Client: The target is an AraC-type arabinose-binding/dimerisation domain-containing protein from the Terrabacteria group.

Target sequence: MKLVRQDLAAAVADQGPIFVGDVLRQNLVAEGDADSLRVTAVTFQDGARNRWHHHSTEQVLVVTAGRGIVATDEEELRVSPGDVVLVRPGERHWHGAEPGEDFTHLSILLPGELTIED

Starting antibody Fv: VH: EVQLVESGGGLVQPGGSLRLSCAASGFTISNSAMNWVRQAPGKGLEWVGEILYTDGSVTTHYAESVKGRFTISRDDSKNSLYLQMNSLKTEDTAVYYCARGNLGGNPDYEYDPDNDPWGQGTTVTVSS VL: DIVMTQTPLSLSVTPGQPASISCKSSQSLLGKNAIGRFNWVLQKPGQSPQRLIYEASKRDSGVPDRFSGSGSGTDFTLKISRVEAEDVGVYYCMQRDLYYTFGQGTKLEIK

Here is the predicted structure of the unmutated complex.
């Protein structure tokens, strides 16, 4: 059994090319902790977001703080703490903070591929 | 000591395929962003593509000139990076380098960014 | 796409004199961590490339303190306070947005 506490002071900057603006991450369930599940806390600062992308597996986003947007080609949803978003394999989407806001969600993923779209 | 060694280059005809390897030592390749960069004879450096650390997931992306033809992969058990090159063109003739890129943050892993090496390169010649 | 433009493309320097290389990005890099995505790379004659400066201004281990990097936004500069014979080679700036982009290179030679 493993306990990990969310703690923004333990989060580190993520400079990955998927992100636009400043983003912090904290691994909660990392590679080696579980056979398949990965859980990461992701904080988008001051309107930051990721680029359009898709996953080869399901992704679940659990909103824990702030105000965010999750978008597909068909819709743009505003989300708040307690909301859960399921993104299906191959579904083109992006998510991030509302303009001028901070936004934190858990990302729950299985091992697979992530494709950044142009 | 952090080190990268490329291999697998050679002479190939247009339309052919070739697989390059990059053996890493002194660090765990799955915790790092890894890149392929090429240099055509007498030319500057050109980025080819990368494979990123994604906690359990694989993220790759490629330069437009190679997209759909080249595939980057890694084998964690061999601590090695690969470049599968298909539908090769004469424009792909170059020395190919692998290089470690920096990663932002490391909550479960620590590395020293001031030791990000380039390999020695392997030569690919595509000619009819 | 982002274009990285280096000036000059060729530089001939008397040993002991300073040198300066400019790199200009066609677009400002995104976010306040944009400086962290800018590097300088040196390729000495007959050798593979090696990173010289990372995060715009931080020297890699073993790089002499006569090398310094500076800049932000679209304009970055590499300076060598006193050029030595071992500094010859081609200097590339590079940055990361979605893709890595290299400048054209600046060839540094000794007079």
């Amino acid at each position: 059994m493993k306990l990990v506490r969310q703690d923004l002071a333990a989060a580190v900057a993520d400079q990955g090319p998927i992100f636009v603006g400043d983003v912090l991450r904290q691994n909660l369930v990392a590679e080696g902790d579980a056979d398949s599940l990965r859980v990461t806390a992701v904080t988008f600062q001051d309107g930051a977001r990721n680029r359009w992308h898709h996953h080869s597996t399901e992704q679940v986003l659990v909103v824990t703080a702030g105000r965010g947007i999750v978008a597909t080609d068909e819709e743009e949803l505003r989300v708040s703490p307690g909301d859960v978003v399921l993104v299906r394999p191959g579904e083109r989407h992006w998510h991030g903070a509302e303009p001028g806001e901070d936004f934190t969600h858990l990302s729950i993923l299985l091992p697979g591929e992530l494709t950044i779209e142009d | 000591e952090v080190q990268l060694v490329e291999s697998g280059g050679g002479l190939v005809q247009p339309g052919g395929s070739l697989r390059l390897s990059c053996a890493a030592s002194g660090f765990t390749i799955s915790n790092s962003a890894m890149n392929w960069v090429r240099q055509a004879p007498g030319k500057g450096l050109e980025w080819v593509g990368e494979i990123l650390y994604t906690d359990g997931s694989v993220t790759t992306h490629y330069a437009e000139s190679v997209k759909g033809r080249f595939t980057i992969s890694r084998d964690d058990s061999k601590n090695s990076l690969y470049l599968q090159m298909n539908s090769l063109k004469t424009e792909d003739t170059a020395v190919y380098y692998c290089a470690r890129g920096n990663l932002g943050g490391n909550p479960d892993y620590e590395y020293d960014p001031d030791n990000d090496p380039w390999g020695q390169g392997t030569t690919v010649t595509v000619s009819s | 796409d982002i274009v990285m433009t280096q000036t000059p493309l060729s530089l001939s320097v008397t040993p002991g004199q300073p040198a300066s290389i400019s790199c200009k990005s066609s677009q400002s890099l995104l976010g306040k961590n944009a400086i962290g995505r800018f590097n300088w790379v040196l390729q000495k004659p007959g050798q593979s490339p090696q990173r010289l400066i990372y995060e715009a201004s931080k020297r890699d281990s073993g790089v002499p303190d006569r090398f310094s990097g500076s800049g932000s936004g679209t304009d970055f500069t590499l300076k060598i306070s006193r050029v030595e014979a071992e500094d010859v080679g081609v200097y590339y700036c590079m940055q990361r947005d979605l893709y890595y982009t290299f400048g054209q290179g600046t060839k540094l030679e000794i007079k």

Consultant: All structures and binding outcomes here are computed, not measured.

Client: Numbering sequentially along the heavy chain (HC) and light chain (LC), the first round pairs HC G56P and T59R in CDR-H2. What happens?

Consultant: Predicted affinity decreases. In the starting design, HC Gly56 grazes target Arg38, Pro111 and Gly112, while HC Thr59 rests against target Leu114 and Ile116. The mutant cannot be placed reliably on the target, so neither mutation can be singled out.

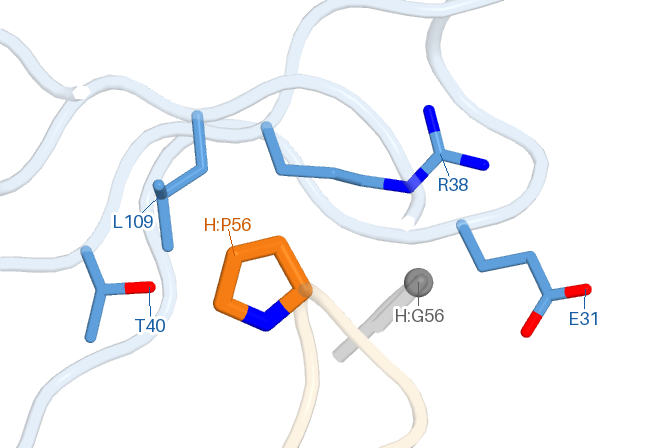
HC G56P is shown with target Glu31, Arg38, Thr40 and Leu109, with the old residue gray, the new orange and the target blue. The close-ups each come from a single predicted structure, whose polar contacts are dashed; the text goes by what most predictions agree on, which may be fewer bonds.

Client: What about LC L30P in CDR-L1?

Consultant: Predicted affinity increases greatly, making this the incumbent, the design that later mutations build on. LC Leu30 has no lasting contact, whereas proline sits against target Gly21. HC Ser57 also gains packing with target Glu113 and Leu114, and packing on target Asp22 passes from LC Lys32 to LC Asn33. Proline's restricted backbone may hold CDR-L1 in a shape that suits the target loop.

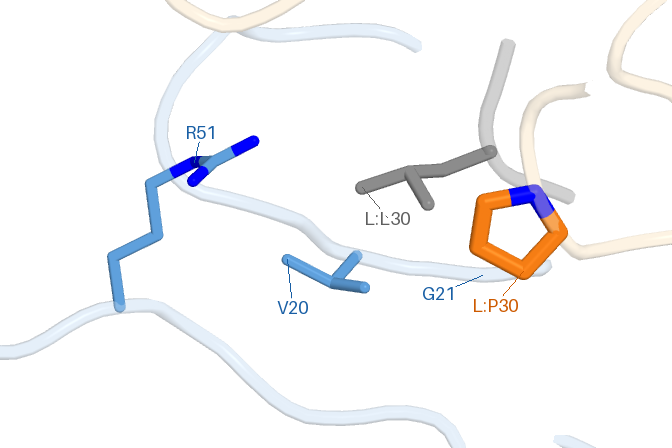
LC L30P is shown with target Val20, Gly21 and Arg51.

Client: And LC G36A in CDR-L1 with LC R96S in CDR-L3?

Consultant: This is expected to be a much weaker binder. In the incumbent, LC Gly36 brushes target Gln15, and LC Arg96 hydrogen-bonds to that residue's backbone. Serine is probably too short for this bond, but without a dependable model of the mutant complex, the cause stays open.

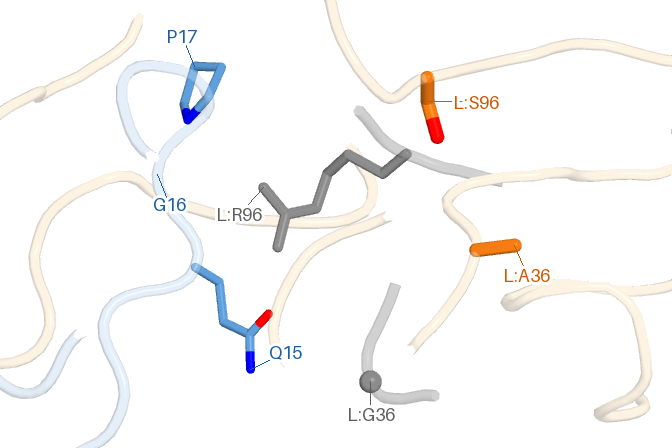
LC R96S and G36A appear with target Gln15, Gly16 and Pro17.

Client: How does HC V58S in CDR-H2 fare with LC Y99A in CDR-L3?

Consultant: The pair is computed to be strongly unfavorable. HC Val58 forms backbone hydrogen bonds with Gly112 and Leu114 in a target strand, while LC Tyr99 only skims target Asp118. Valine favors an extended backbone, so serine might loosen that pairing. However, the mutant's placement is uncertain, and either mutation could be responsible.

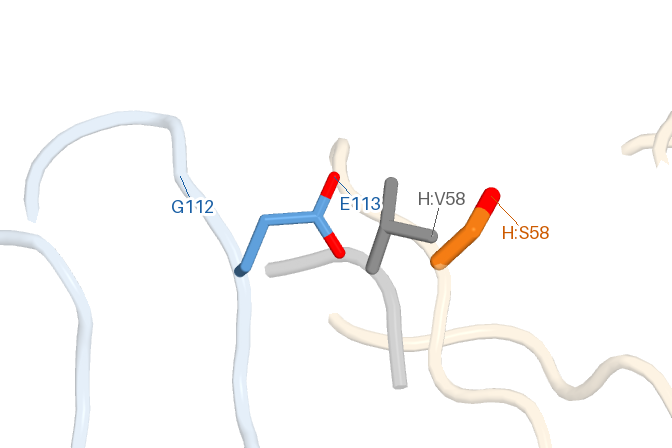
HC V58S appears with target Gly112 and Glu113.

Client: What does HC N31K do in CDR-H1?

Consultant: Predicted affinity is higher, and the mutation joins the incumbent. The asparagine has no stable contact, while lysine just reaches target Glu31. Attraction between opposite charges is a plausible reason, although the contact is marginal and HC Ser57 stops packing against target Leu114.

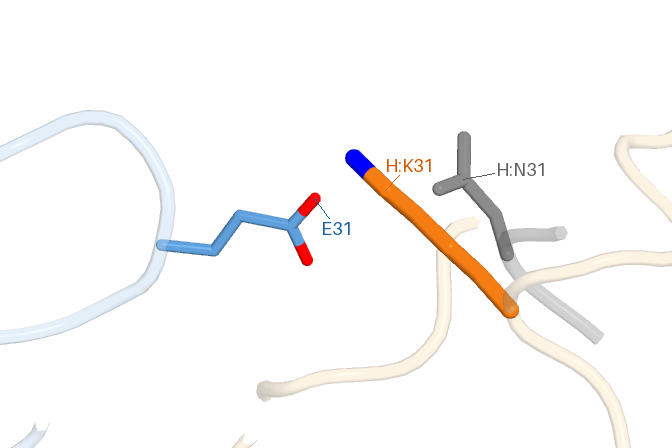
HC N31K is shown with target Glu31.

Client: Suppose LC N33H in CDR-L1 comes with LC L98V in CDR-L3?

Consultant: Predicted affinity decreases sharply. LC Asn33 makes backbone hydrogen bonds to target Gln15 and Asp22. Histidine keeps only the Asp22 bond and leans on target Ala13 and Gln15. LC Leu98 lies against target Arg51 and Ile116, but the shorter valine reaches only Arg51. Either loss could matter.

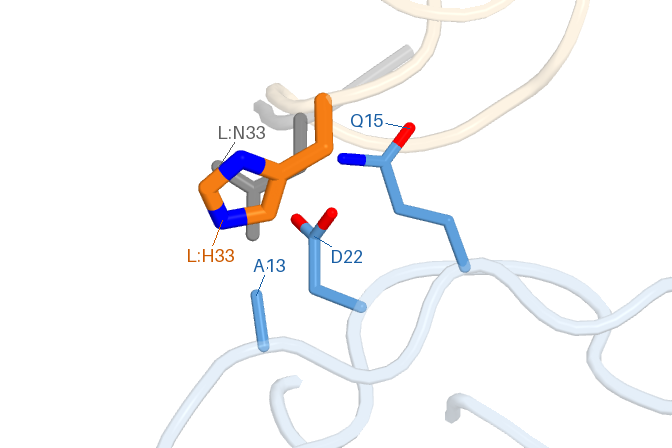
LC N33H is drawn with target Ala13, Gln15 and Asp22.

Client: This round combines HC S57P in CDR-H2 and LC R37Q in CDR-L1. What is the result?

Consultant: Predicted affinity is much lower. HC Ser57 contacts target Glu113, and proline adds target Leu109 and Leu114. Yet HC Asp55 loses its salt bridge to target Arg25 and hydrogen bond to Thr40, and HC Gly56 loses its backbone bond to target Gly112. Glutamine also gives up LC Arg37's hydrogen bonds to the backbone of target Gln15 and Gly16. These losses seem to outweigh the gains, which include a salt bridge from LC Lys32 to target Asp22, but each mutation's share is unknown.

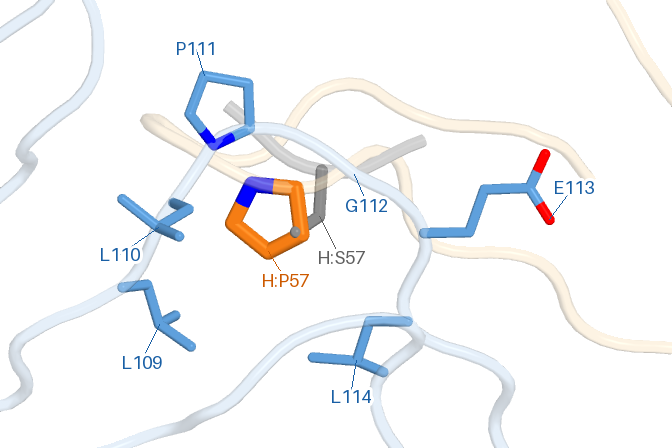
HC S57P is drawn with target Leu109 through Leu114.

Client: And LC G36Y alone?

Consultant: It is computed to be unfavorable. Glycine's light touch on target Gln15 disappears, tyrosine finds no steady partner, and LC Arg96 loses its bond to the Gln15 backbone. This spot in CDR-L1 may accommodate side chains poorly, which would also fit the round containing G36A.

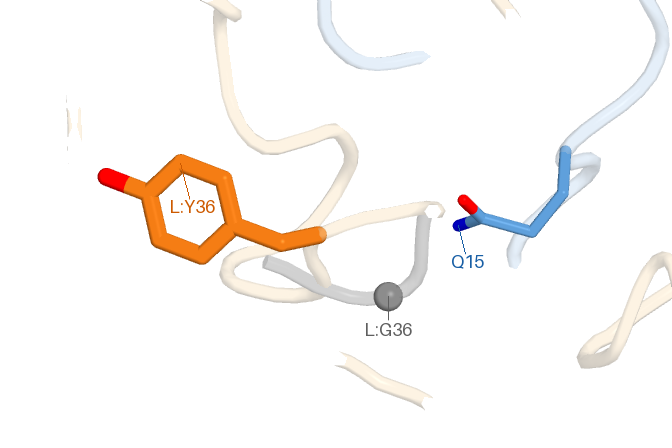
LC G36Y appears with target Gln15.

Client: What follows from LC G31N in CDR-L1?

Consultant: The variant is expected to be a far weaker binder. Glycine grazes target Gly21 and Asp22, while asparagine settles against Gly21. Some contacts form elsewhere, but HC Tyr53 loses its hydrogen bond to target Glu31, and LC Leu98 comes off target Arg51. A side chain here may shift how the antibody sits.

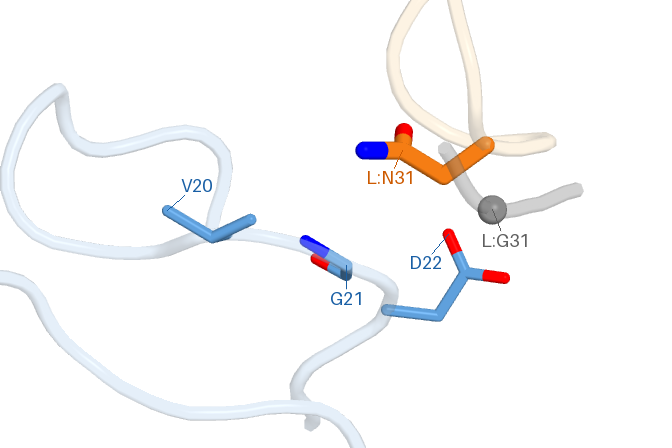
LC G31N is shown with target Val20, Gly21 and Asp22.

Client: How about HC S57G?

Consultant: Predicted affinity decreases. Serine's packing against target Glu113 gives way to faint contacts with Gly112, Glu113 and Leu114, and HC Gly56 loses its backbone bond to target Gly112. That bond also vanishes in the round containing S57P, so serine may support the geometry needed to pair with the strand.

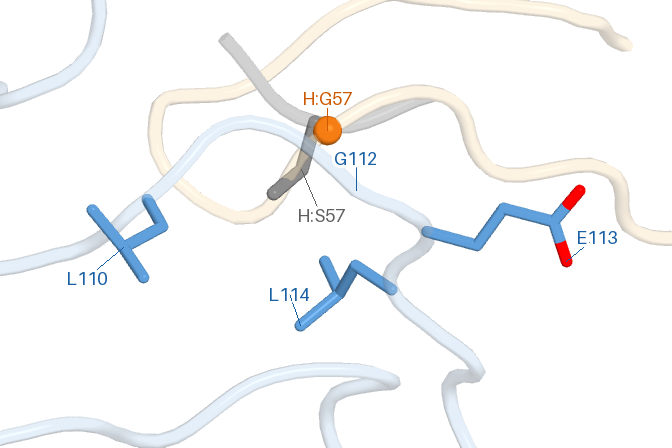
HC S57G appears with target Leu110, Gly112, Glu113 and Leu114.

Client: What happens with HC Y53T in CDR-H2 plus HC L103P in CDR-H3?

Consultant: Predicted affinity increases, and both enter the incumbent. HC Leu103 hardly reaches target Gln15, whereas proline nestles against Gln15 and Gly16. Threonine drops HC Tyr53's hydrogen bond to target Glu31. Also lost are HC Thr59's packing on target Leu114 and LC Arg96's bond to target Gln15. The closer CDR-H3 fit might compensate, but neither mutation can take the credit alone.

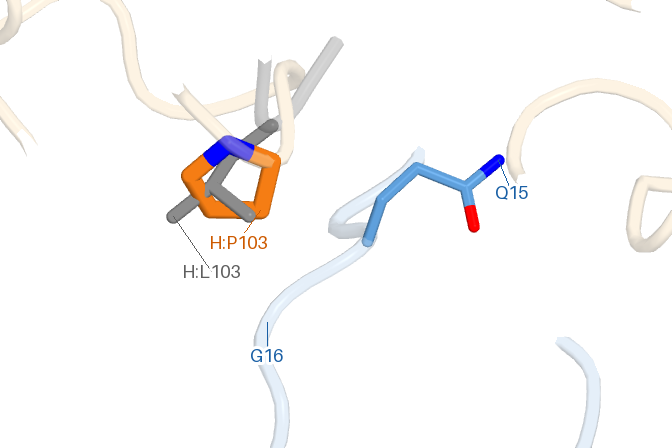
HC L103P is drawn with target Gln15 and Gly16.

Client: And HC P103N at that same position?

Consultant: Predicted affinity is essentially unchanged, so the incumbent keeps proline. Asparagine only brushes target Asp14, Gln15 and Gly16, but LC Arg96 regains its bond to the Gln15 backbone. These effects may cancel, which suggests that proline's packing is dispensable.

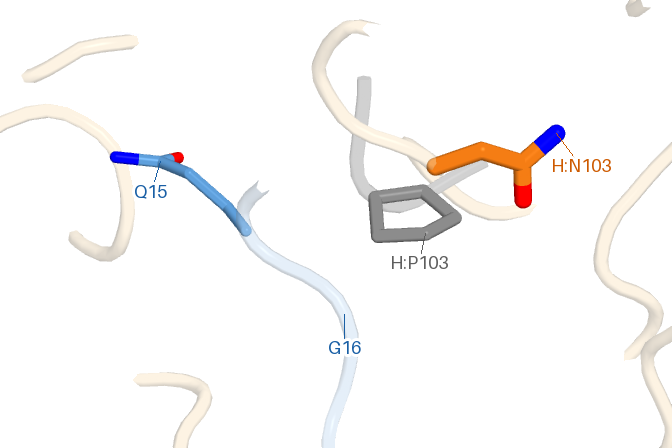
HC P103N is drawn with target Gln15 and Gly16.

Client: What does LC G31A do?

Consultant: It is computed to be highly unfavorable. Alanine loses glycine's slight contacts with target Gly21 and Asp22, and neighboring LC Lys32 loses its backbone bond to Asp22. CDR-H3 contacts also rearrange around target Arg25. Since both alanine and asparagine fare poorly, CDR-L1 probably needs glycine's small size or backbone freedom here.

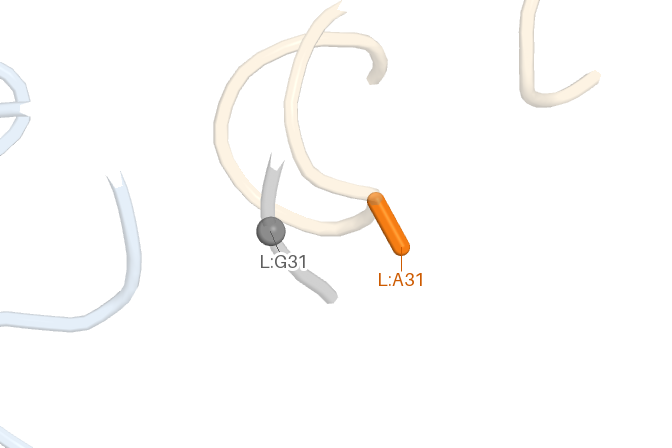
LC G31A is shown with the old binder overlaid on the new pose and no target residue near enough to draw.

Client: And HC L52V in CDR-H2?

Consultant: Predicted affinity is lower. Leucine rests on target Pro17, while valine makes no lasting contact, probably because it is too short to reach that nonpolar ring. HC Pro103 also loses its packing on target Gln15 and Gly16, and LC Arg37 loses a hydrogen bond to Gln15.

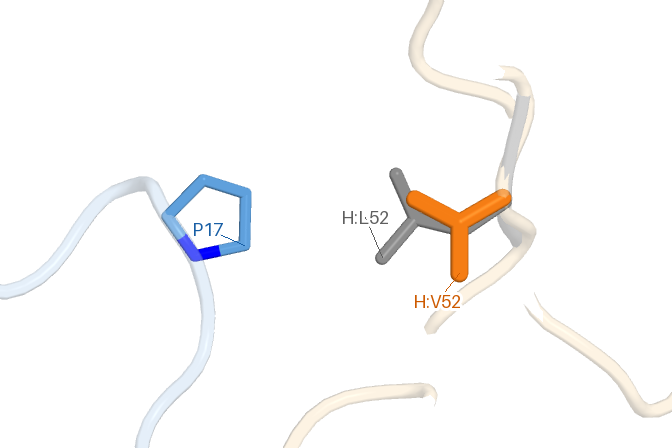
HC L52V appears with target Pro17.

Client: Which design is best overall?

Consultant: The incumbent carrying LC L30P with HC N31K, Y53T and L103P. It is expected to be a much stronger binder than the start, and its interface is modelled with confidence.

Final sequence: VH: EVQLVESGGGLVQPGGSLRLSCAASGFTISKSAMNWVRQAPGKGLEWVGEILTTDGSVTTHYAESVKGRFTISRDDSKNSLYLQMNSLKTEDTAVYYCARGNPGGNPDYEYDPDNDPWGQGTTVTVSS VL: DIVMTQTPLSLSVTPGQPASISCKSSQSLPGKNAIGRFNWVLQKPGQSPQRLIYEASKRDSGVPDRFSGSGSGTDFTLKISRVEAEDVGVYYCMQRDLYYTFGQGTKLEIK

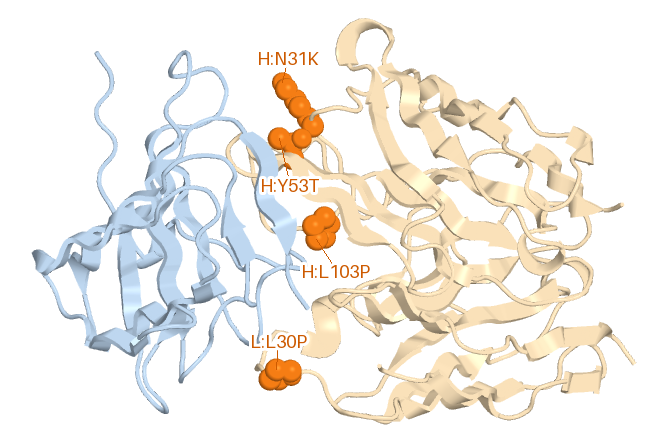
The whole final complex shows the target in pale blue, the binder in pale orange and side chains that differ from the start as orange spheres.

Client: So what does this target want from a binder?

Consultant: The predictions favor close pairing with its backbone. HC Gly56, Val58 and Thr59 hydrogen-bond along the target strand at Gly112 and Leu114, apparently helped by serine at HC 57. The target loop from Gln15 to Asp22 takes hydrogen bonds from HC Gly104 and LC Lys32, Asn33 and the long Arg37. Against that loop, the predictions prefer rigid proline at LC 30 and leucine's nonpolar reach at HC 52, while HC 103 accepts proline or asparagine.

Around this core, acidic HC Asp55 and LC Asp97 meet target Arg25 and Arg51 respectively, HC Asn106 and Asp108 hydrogen-bond to target Asn27, and LC Leu98 covers target Arg51 and Ile116. Lysine is favored at HC 31, near target Glu31.

The predictions argue against adding side chains at LC Gly31 or Gly36, or trimming HC Leu52 or Ser57. With less certainty, because those mutations come in pairs, they also discourage trading hydrogen bonds for extra packing.